# Tuning a nanobody against Penicillium RNase III

The nanobody in this study covers a patch of RNase III from Penicillium, a member of an enzyme family that cuts double-stranded RNA. The patch includes a helix with exposed valine, leucine and phenylalanine side chains, a loop bearing an asparagine and a tyrosine, and acidic residues nearby.

Target sequence, possibly a single domain of the protein: MSYPPGEEIPYTFEDESLRDEALEAASAFSKPEGNKRLALIGDAVLRLILYMHGYVRGWSTEQMSDLQSKIVGTNVNLVLVGFHRGLDRVIRPNPAQNYVQERLMATTMEAIIGAVYLDSGEDIVVTRQFIVDLGLLPDLPE

Starting nanobody: DVQLQASGGGSVQAGGSLRLSCVASQNLDDFYLLGWYRQVPGSQRERVALIHEDKTVYAGSVEGRFTISRDNAKNSIYLQMNNLKPEDSAVYYCRASNHGDYWGQGTQVTVSS

In silico complex, binder last:
């Protein structure tokens, strides 16, 4: 089932400039970094949330690492969830491209997570709930 | 080098069906993502359907009418298109992605009202 226009991102930003930055592909002409700086933040936050999930449940380090690989390690999960949300409708790609590449989708998913983290005042609980609402973590193992 | 050969396009009346095929020059398990895109002249290419293993994603405009599938034994992916509409008229391109990004040559689909 696809999401209607306007429902791609299940979070209301206080600072719309963070949303705008997260949706921008890197471009040699106007935005040389695009959303990459936010994506670095989002990658770190997502990995922290996944490790915390396993830690509080008493998982072994192998179990915690396996979850990281499943959700983040291959980028495929980020890409499929991003396309399922319809994020390709709102991403501003590099002008030289006529479609949203998988790498851009994966980076943008991480950038949006980073943007939510910053916009929420570095609130890990809000950010975890956003990741759940986004559909990235629908059935975390116990 | 990876080559993708698309086929199965044609002309049909609205409400009709077509099945597109795309044959890859190597095993489909070599790719992270496989899919179909479409383009009308003067517009950007539009994602139609993607497949990875048993997971599929569709554009909202085709959901419920189109089905992507794969056959590893034949190195092929397919797009079954049912209840076709004039808005579905486009050149359809198959795509395979791993470290590289590979496209088929396209196959024309024309739907008459």
């Amino acid at each position: 089932m696809s999401y209607p226009p306007g429902e791609e991102i299940p979070y209301t930003f206080e600072d719309e400039s963070l949303r705008d930055e997260a949706l921008e592909a890197a471009s040699a002409f106007s935005k040389p970094e695009g959303n990459k700086r936010l994506a670095l933040i989002g990658d770190a936050v997502l990995r922290l949330i996944l490790y915390m999930h396993g830690y509080v449940r008493g998982w072994s380090t192998e179990q915690m690492s396996d979850l990281q690989s499943k959700i983040v390690g291959t980028n495929v999960n980020l890409v499929l969830v991003g396309f399922h949300r319809g994020l390709d409708r709102v991403i501003r790609p590099n002008p030289a491209q006529n479609y949203v590449q998988e790498r851009l989708m994966a980076t943008t998913m991480e950038a949006i997570i980073g943007a939510v983290y910053l916009d929420s005042g570095e609130d890990i609980v809000v950010t975890r709930q956003f990741i759940v609402d986004l559909g990235l973590l629908p059935d975390l193992p116990e | 080098d990876v080559q993708l050969q698309a086929s199965g396009g044609g002309s049909v009346q609205a409400g009709g069906s077509l099945r597109l095929s795309c044959v890859a020059s190597q095993n489909l398990d070599d790719f992270y993502l496989l899919g179909w895109y479409r383009q009308v002249p003067g517009s950007q290419r539009e994602r139609v359907a993607l497949i990875h293993e048993d997971k599929t994603v569709y554009a909202g405009s085709v959901e419920g009418r189109f089905t992507i599938s794969r056959d590893n034994a034949k190195n092929s992916i397919y797009l079954q298109m049912n209840n076709l509409k004039p808005e579905d008229s486009a050149v359809y391109y198959c795509r395979a992605s791993n470290h590289g990004d590979y496209w088929g040559q396209g196959t024309q689909v024309t739907v008459s009202s």

Every structure here is computed, and every outcome comes from comparing modelled interfaces, with nothing measured. Residues are numbered sequentially along each chain, not by an antibody scheme.

At the start, the binder's Tyr32, Leu50, His52, Lys55 and Val57 cover the helix at target Val76, Leu80 and Phe83. The binder's Tyr37, Arg95, Asp101 and Trp103 surround target Tyr99, while its Arg47 and Arg95 form salt bridges with target Asp88 and Glu102, respectively. Each variant is built from, and compared with, the best design so far, called the working design.

## E53K

This swap reverses the charge of binder Glu53, a CDR2 residue with no consistent target contact. The predicted verdict is destabilizing for binding. The variant cannot be placed reliably on the target, and the contacts do not explain why. Glu53 stays.

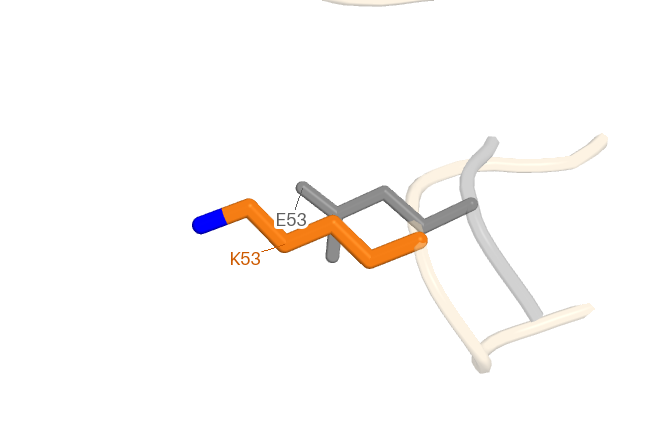
E53K, with the old side chain gray and the new one orange; target residues, blue in other close-ups, are too distant to appear. Dashes in these pictures mark polar contacts in a single prediction; the text follows the consensus of the predictions, so the two can differ.

## S97T

Binder Ser97, in CDR3, only grazes target Glu102. Threonine keeps its hydroxyl and adds a methyl group. Predicted binding moves downward, and the swap is dropped. No dependable arrangement of the complex emerges, so it is only an inference that a branched side chain fits poorly here.

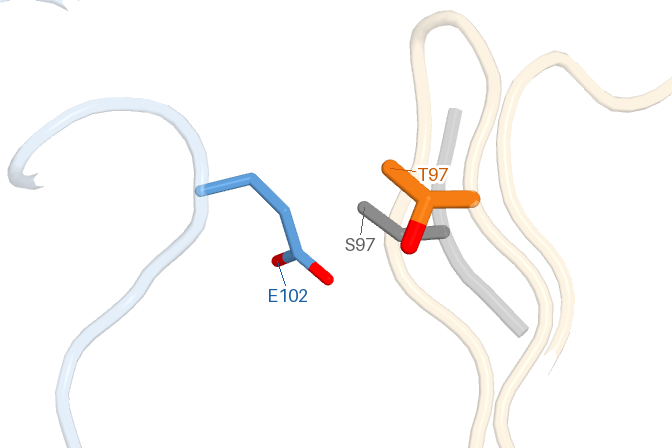
S97T beside target Glu102.

## D101V

Binder Asp101, also in CDR3, hydrogen-bonds to target Tyr99. Replacing it with valine is likely a setback. The model is unsure how this variant sits, but valine's side chain cannot accept a hydrogen bond, which plausibly accounts for the loss. The working design is unchanged.

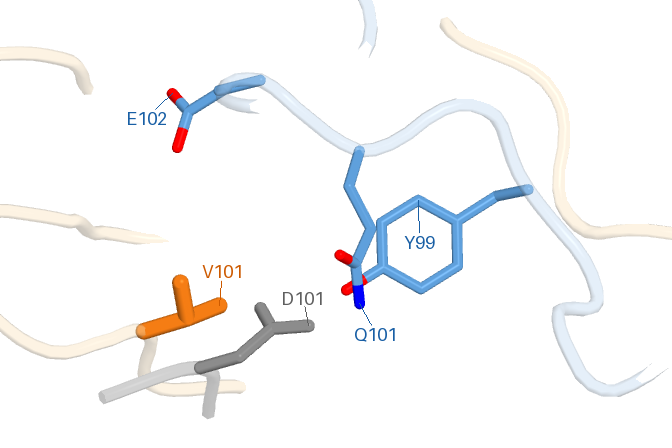
D101V with target Tyr99, Gln101 and Glu102.

## Y32F/H52Y

Binder Tyr32, in CDR1, rests against target Val76 and here loses its hydroxyl. Binder His52, which touches target Val76 and Leu80, becomes a larger tyrosine. The variant is expected to lose affinity for the target. Its placement is uncertain, and either the missing hydroxyl or crowding against the helix could be responsible. Neither swap is kept.

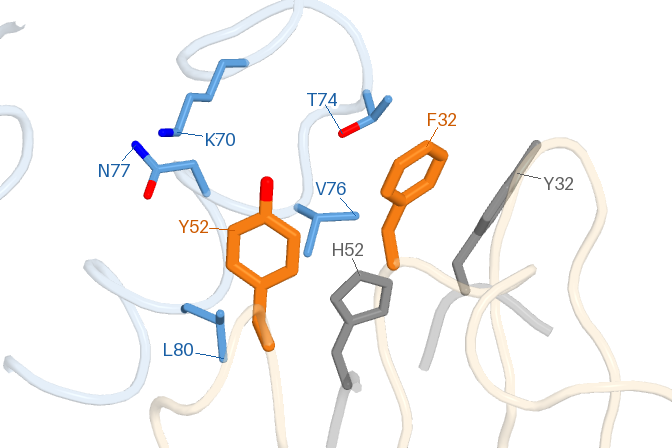
Y32F/H52Y with target Lys70, Thr74, Val76, Asn77 and Leu80.

## D101E

Binder Asp101, the hydrogen-bond partner of target Tyr99, grows by one methylene and keeps its charge. With D101E applied, modelled binding is enhanced, and this becomes the working design.

Glu101 preserves the hydrogen bond while its neighbours adjust. Binder Arg95 gives up its contact with target Tyr99 and lies against target Glu102, and binder Ser97 gains a hydrogen bond to that same glutamate. The extra reach may let CDR3 hold the tyrosine while settling more closely around the target's acid.

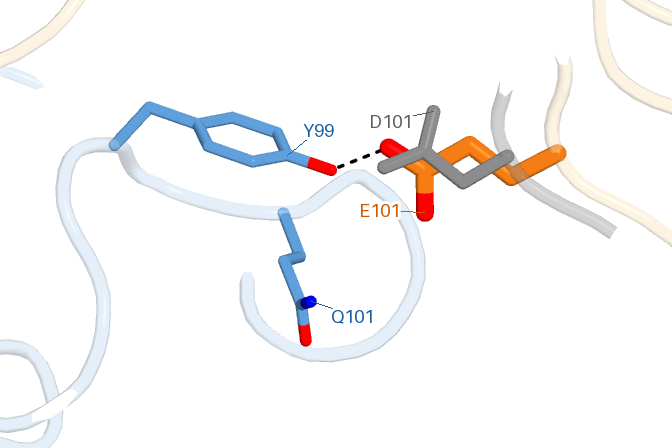
D101E with target Tyr99 and Gln101.

## H52D

Binder His52, which touches target Val76 in the working design, becomes aspartate. The computed verdict is strongly destabilizing for binding, so histidine stays. No trustworthy complex is found. A short, charged side chain is costly to strip of water, and the hydrophobic helix face probably offers nothing in return.

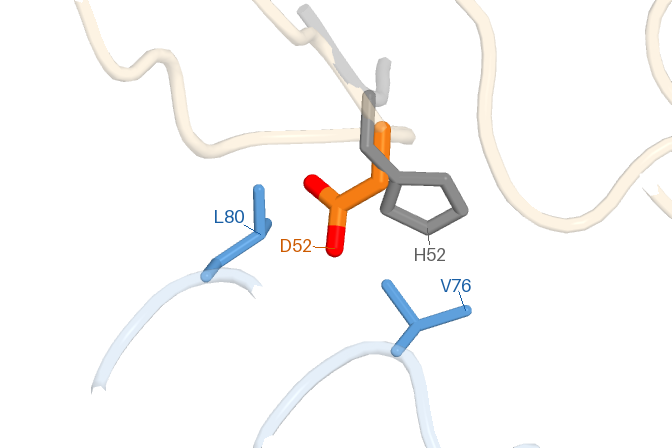
H52D with target Val76 and Leu80.

## L33I

Binder Leu33, in CDR1, lies against target Val79, Leu80 and Glu102. Isoleucine has the same atoms but branches nearer the backbone. Predicted binding moves sharply upward, and L33I joins the working design.

Ile33 keeps those contacts and also reaches target Val76. Since size and hydrophobicity hardly change, the gain probably comes from a shape better matched to the helix.

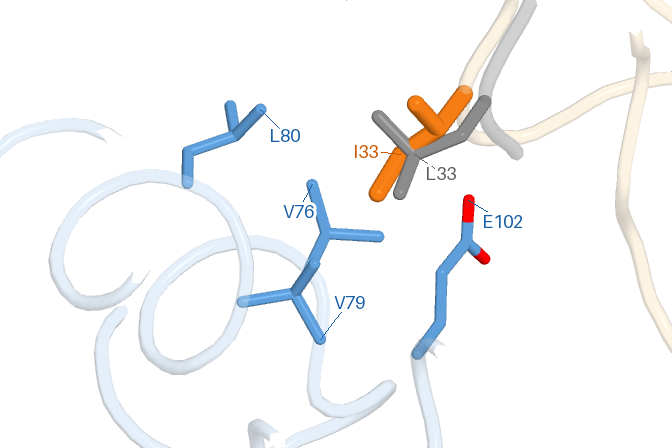
L33I with target Val76, Val79, Leu80 and Glu102.

## V57S

Binder Val57, in CDR2, nestles against target Leu80, Phe83 and His84. Swapping it for serine is likely a major setback. Ser57 only brushes those residues, which suggests that a small polar side chain leaves this largely nonpolar surface poorly covered. Valine is retained.

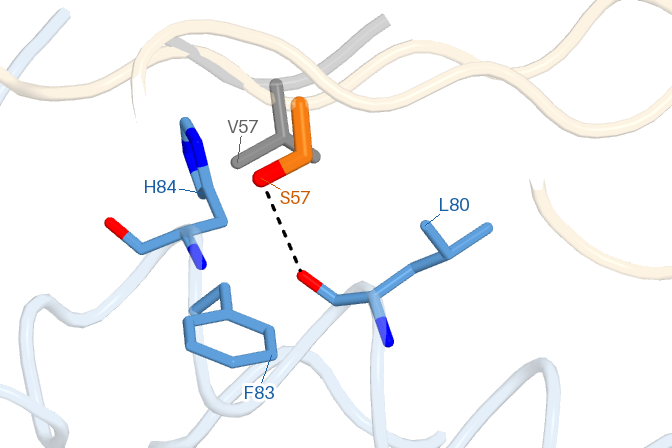
V57S with target Leu80, Phe83 and His84.

## H52I/V57S

Isoleucine replaces binder His52, which contacts target Val76 and Leu80, and serine again replaces binder Val57 against target Leu80, Phe83 and His84. The variant is predicted to lose much affinity and is set aside.

Ile52 touches only target Val76, and Ser57 skims target Leu80 and Phe83. Binder Glu53 picks up target Val76, and binder Arg95 regains target Tyr99, but CDR1 loses contact with target Val76 and Val79. V57S alone is already very damaging in the model, so H52I evidently fails to rescue it, though its own effect is unknown.

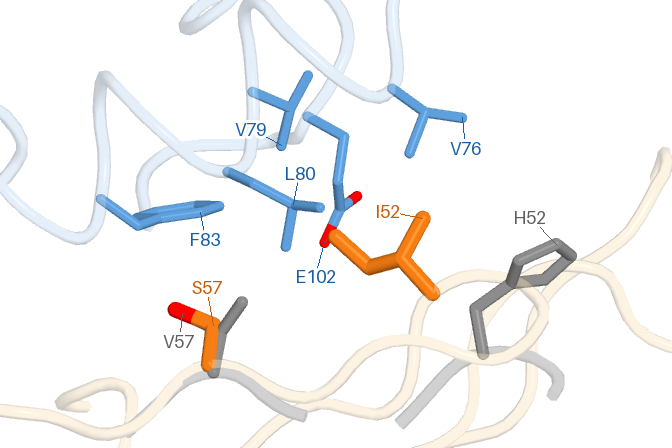
H52I/V57S with target Val76, Val79, Leu80, Phe83 and Glu102, the old binder overlaid on the new pose.

## Y32R/V57P

Binder Tyr32, now against target Thr74 and Val76, becomes arginine. Binder Val57, against target Leu80, Phe83 and His84, becomes proline. With both applied, binding is predicted to be enhanced, and both are carried forward.

Arg32 touches target Val76, and Pro57 keeps all of valine's partners. Unlike serine, proline offers a nonpolar ring, and it also restricts the backbone. Arginine's long aliphatic stem can cover a valine while its charge stays in water. Either swap could supply the gain, as neither is tested alone.

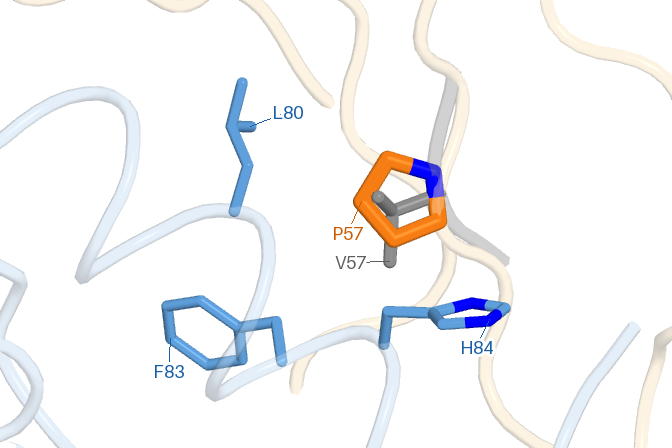
The V57P swap with target Leu80, Phe83 and His84.

## Y58N

Binder Tyr58, in CDR2, makes only glancing contact with target Ser2 and is changed to asparagine. The predicted verdict is severely destabilizing for binding, and Tyr58 stays. The model finds no convincing placement. So light a contact does not explain the loss; the ring may instead support the nanobody's own structure.

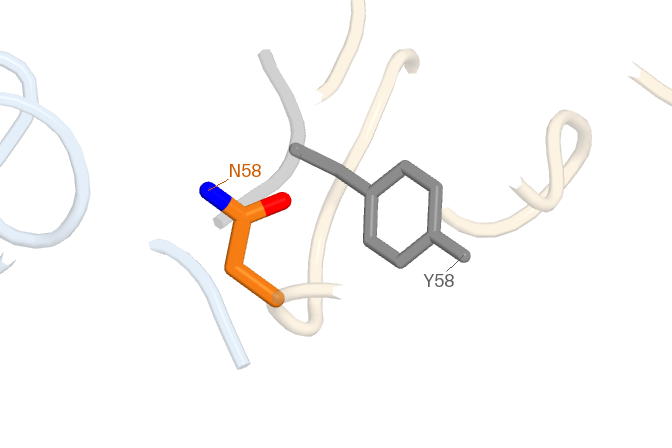
Y58N overlaid on the earlier design's pose, with no target residue near enough to draw.

## I33D/S97R

Aspartate replaces binder Ile33, which touches target Val79, Leu80 and Glu102. Arginine replaces binder Ser97, which hydrogen-bonds to that glutamate. Computed binding heads steeply downward, and the pair is discarded.

Without a reliable complex, the blame cannot be divided. Asp33 would bring a negative charge to hydrophobic residues and another acid, while Arg97, despite its complementary charge, may be too large for serine's place.

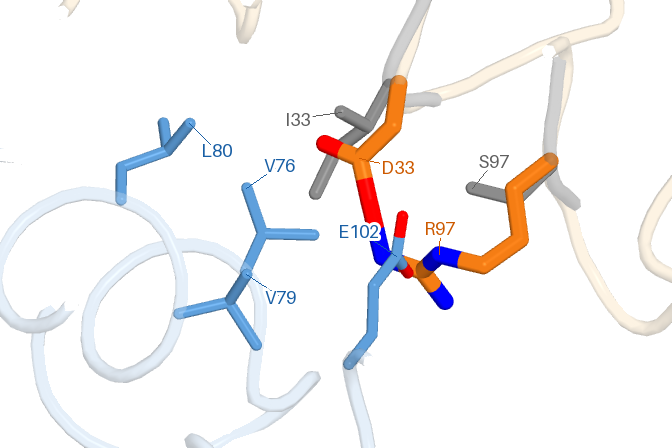
I33D/S97R overlaid on the earlier pose, with target Val76, Val79, Leu80 and Glu102.

## Y58L/E101Y

Binder Tyr58, lightly touching target Ser2, becomes leucine, and binder Glu101, hydrogen-bonded to target Tyr99, becomes tyrosine. This pair is likely a large setback and is not kept. Its position on the target is unresolved. Losing the ring at binder position 58 and losing the acid at 101 are each unfavorable in earlier variants, so both may contribute.

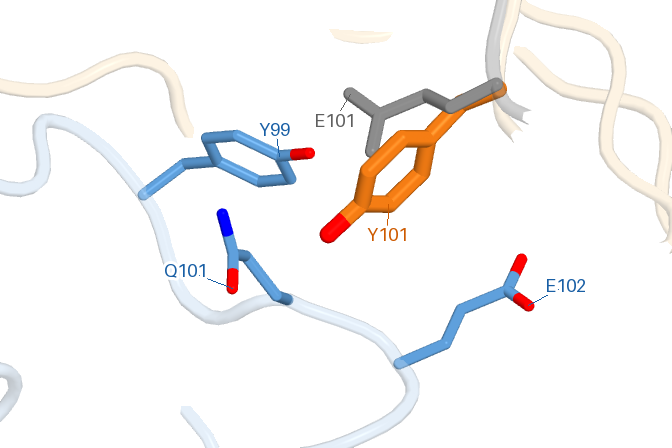
The E101Y swap overlaid on the earlier pose, with target Tyr99, Gln101 and Glu102.

## R95K

Binder Arg95, in CDR3, lies against target Glu102 and forms a salt bridge with it. Lysine carries the same charge on a slimmer tip. The variant is expected to gain affinity, and it becomes the working design.

Lys95 keeps the salt bridge without arginine's broader contact, and binder Gln44 now meets target Pro93. Binder Glu101 also sits close to target Glu102, a normally repulsive pairing that the lysine may help offset. The smaller cation perhaps lets the surfaces settle together more comfortably.

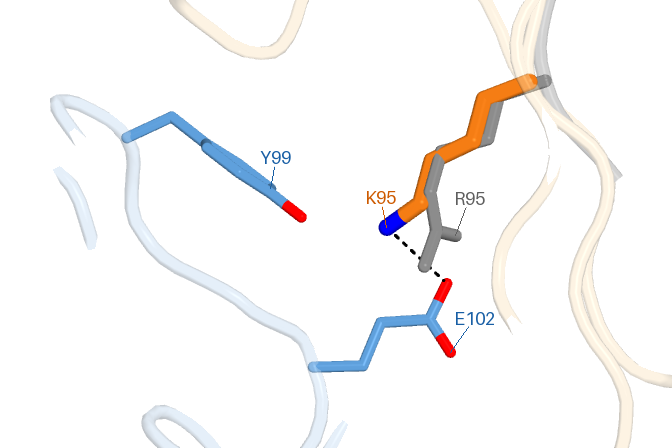
R95K with target Tyr99 and Glu102.

## I33Y/K95L

Binder Ile33, against target Val76, Val79 and Glu102, becomes tyrosine, while binder Lys95, salt-bridged to that glutamate, becomes leucine. With these applied, predicted binding is greatly reduced, and neither is retained. The model cannot seat the variant with any certainty. Leucine cannot form the salt bridge, and tyrosine may overfill isoleucine's space, but their effects are not separated.

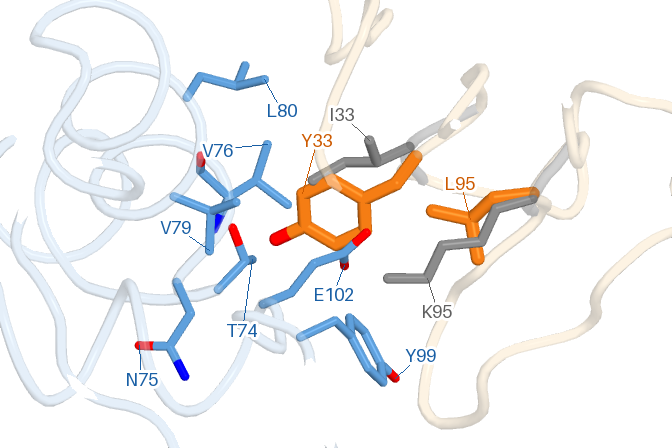
I33Y/K95L overlaid on the earlier pose, with target residues including Val76, Val79, Leu80, Tyr99 and Glu102.

## P57I/S97Y

Isoleucine replaces binder Pro57, which contacts target Leu80, Phe83 and His84. Tyrosine replaces binder Ser97, a hydrogen-bond partner of target Glu102. The modelled verdict is strongly destabilizing for binding, and the working design stands.

No clear binding geometry emerges. Every variant that enlarges Ser97 has fared worse, which hints at limited room there, although the loss of proline may matter too.

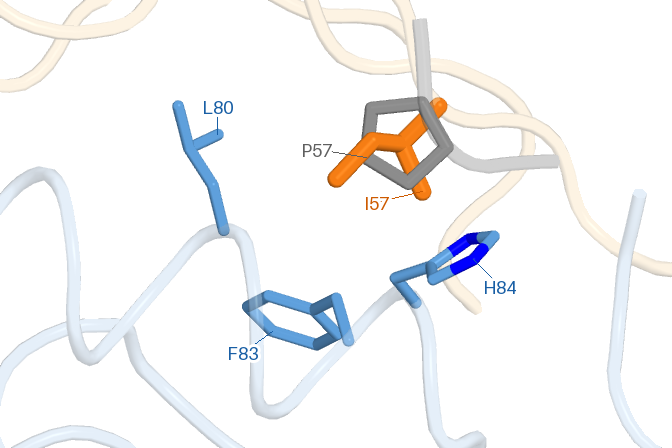
The P57I swap with target Leu80, Phe83 and His84.

## R32I/L50F

Binder Arg32, which touches target Val76 and now hydrogen-bonds to the backbone of target Thr74, becomes isoleucine. Binder Leu50, against target Phe83, becomes phenylalanine. Predicted binding moves far downward, so both are dropped. The complex is too uncertain to read contacts from. Isoleucine's side chain cannot make the hydrogen bond, and the new ring might crowd target Phe83; either could account for the result.

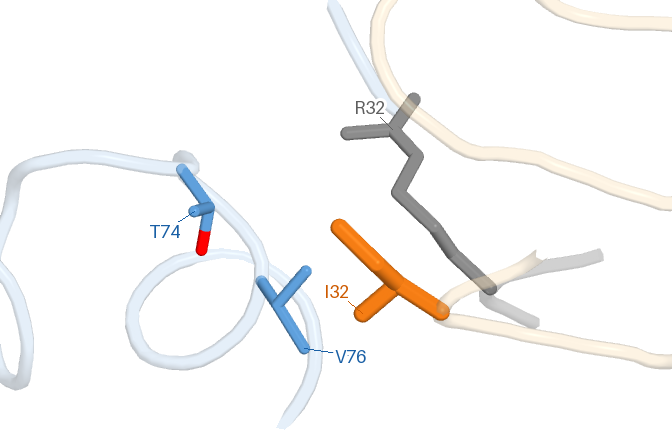
The R32I swap with target Thr74 and Val76.

## E101M

Binder Glu101 hydrogen-bonds to target Tyr99 and sits near the like-charged target Glu102. Methionine is similar in length but uncharged. E101M is likely a major setback, and glutamate stays.

The variant has no dependable placement. Together with D101V, it suggests that a good hydrogen-bond acceptor here is worth more than relief from charge repulsion.

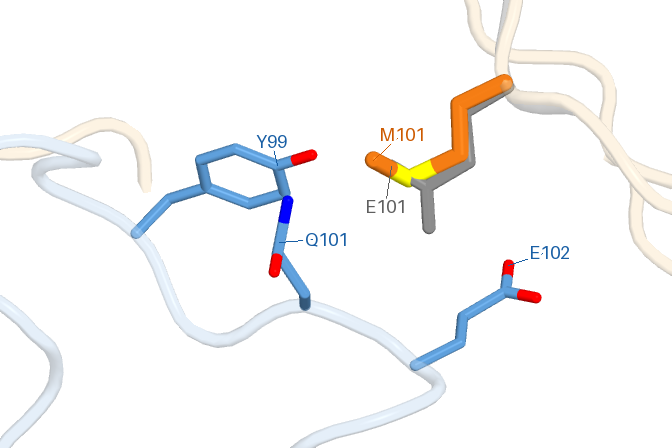
E101M overlaid on the earlier pose, with target Tyr99, Gln101 and Glu102.

## Y32R/L33I/V57P/R95K/D101E

The best design overall carries these five swaps and is predicted to bind far better than the starting nanobody, with a confidently modelled interface.

Final sequence: DVQLQASGGGSVQAGGSLRLSCVASQNLDDFRILGWYRQVPGSQRERVALIHEDKTPYAGSVEGRFTISRDNAKNSIYLQMNNLKPEDSAVYYCKASNHGEYWGQGTQVTVSS

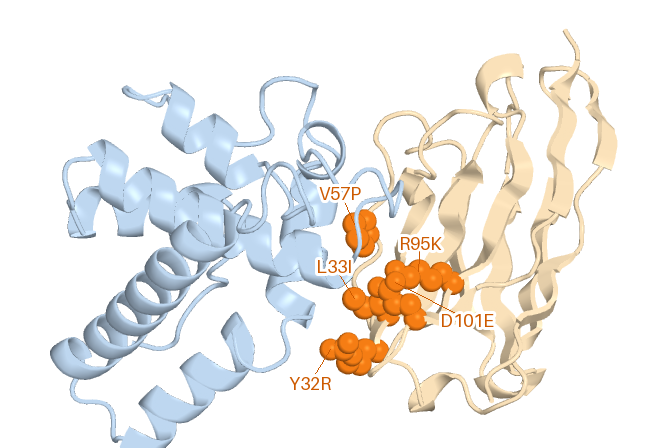
The whole final complex, with the target pale blue, the binder pale orange and side chains that differ from the start as orange spheres.

## What this target wants from a binder

Along the target's helix, the predictions favor compact, well-fitted nonpolar side chains. Binder Ile33 against target Val76 and Val79 is the clearest case. Binder position 57 suits valine or proline against target Leu80, Phe83 and His84, although proline's advantage is seen only together with binder Arg32. The binder's Leu50, His52 and Lys55 complete the cover.

Around target Tyr99 and Glu102, the predictions favor polar partners of a particular size. On the binder, these are glutamate over aspartate at 101 for the tyrosine, lysine over arginine at 95 for the salt bridge, and a small serine at 97 for a hydrogen bond to the target's acid.

The framework adds contacts that no variant tests. Binder Arg47 meets target Phe83 and Asp88, binder residues 43 to 45 hold target Asn98, binder Trp103 rests on target Tyr99, and binder Glu63 reaches the start of the target chain.

The predictions argue against serine at binder position 57, aspartate at 52, a nonpolar residue at 101 and added bulk at 97. They also warn against treating residues with little or no target contact, such as binder Glu53 and Tyr58, as free to change. Every single swap that improves predicted binding keeps the side chain's chemistry and adjusts its length or shape.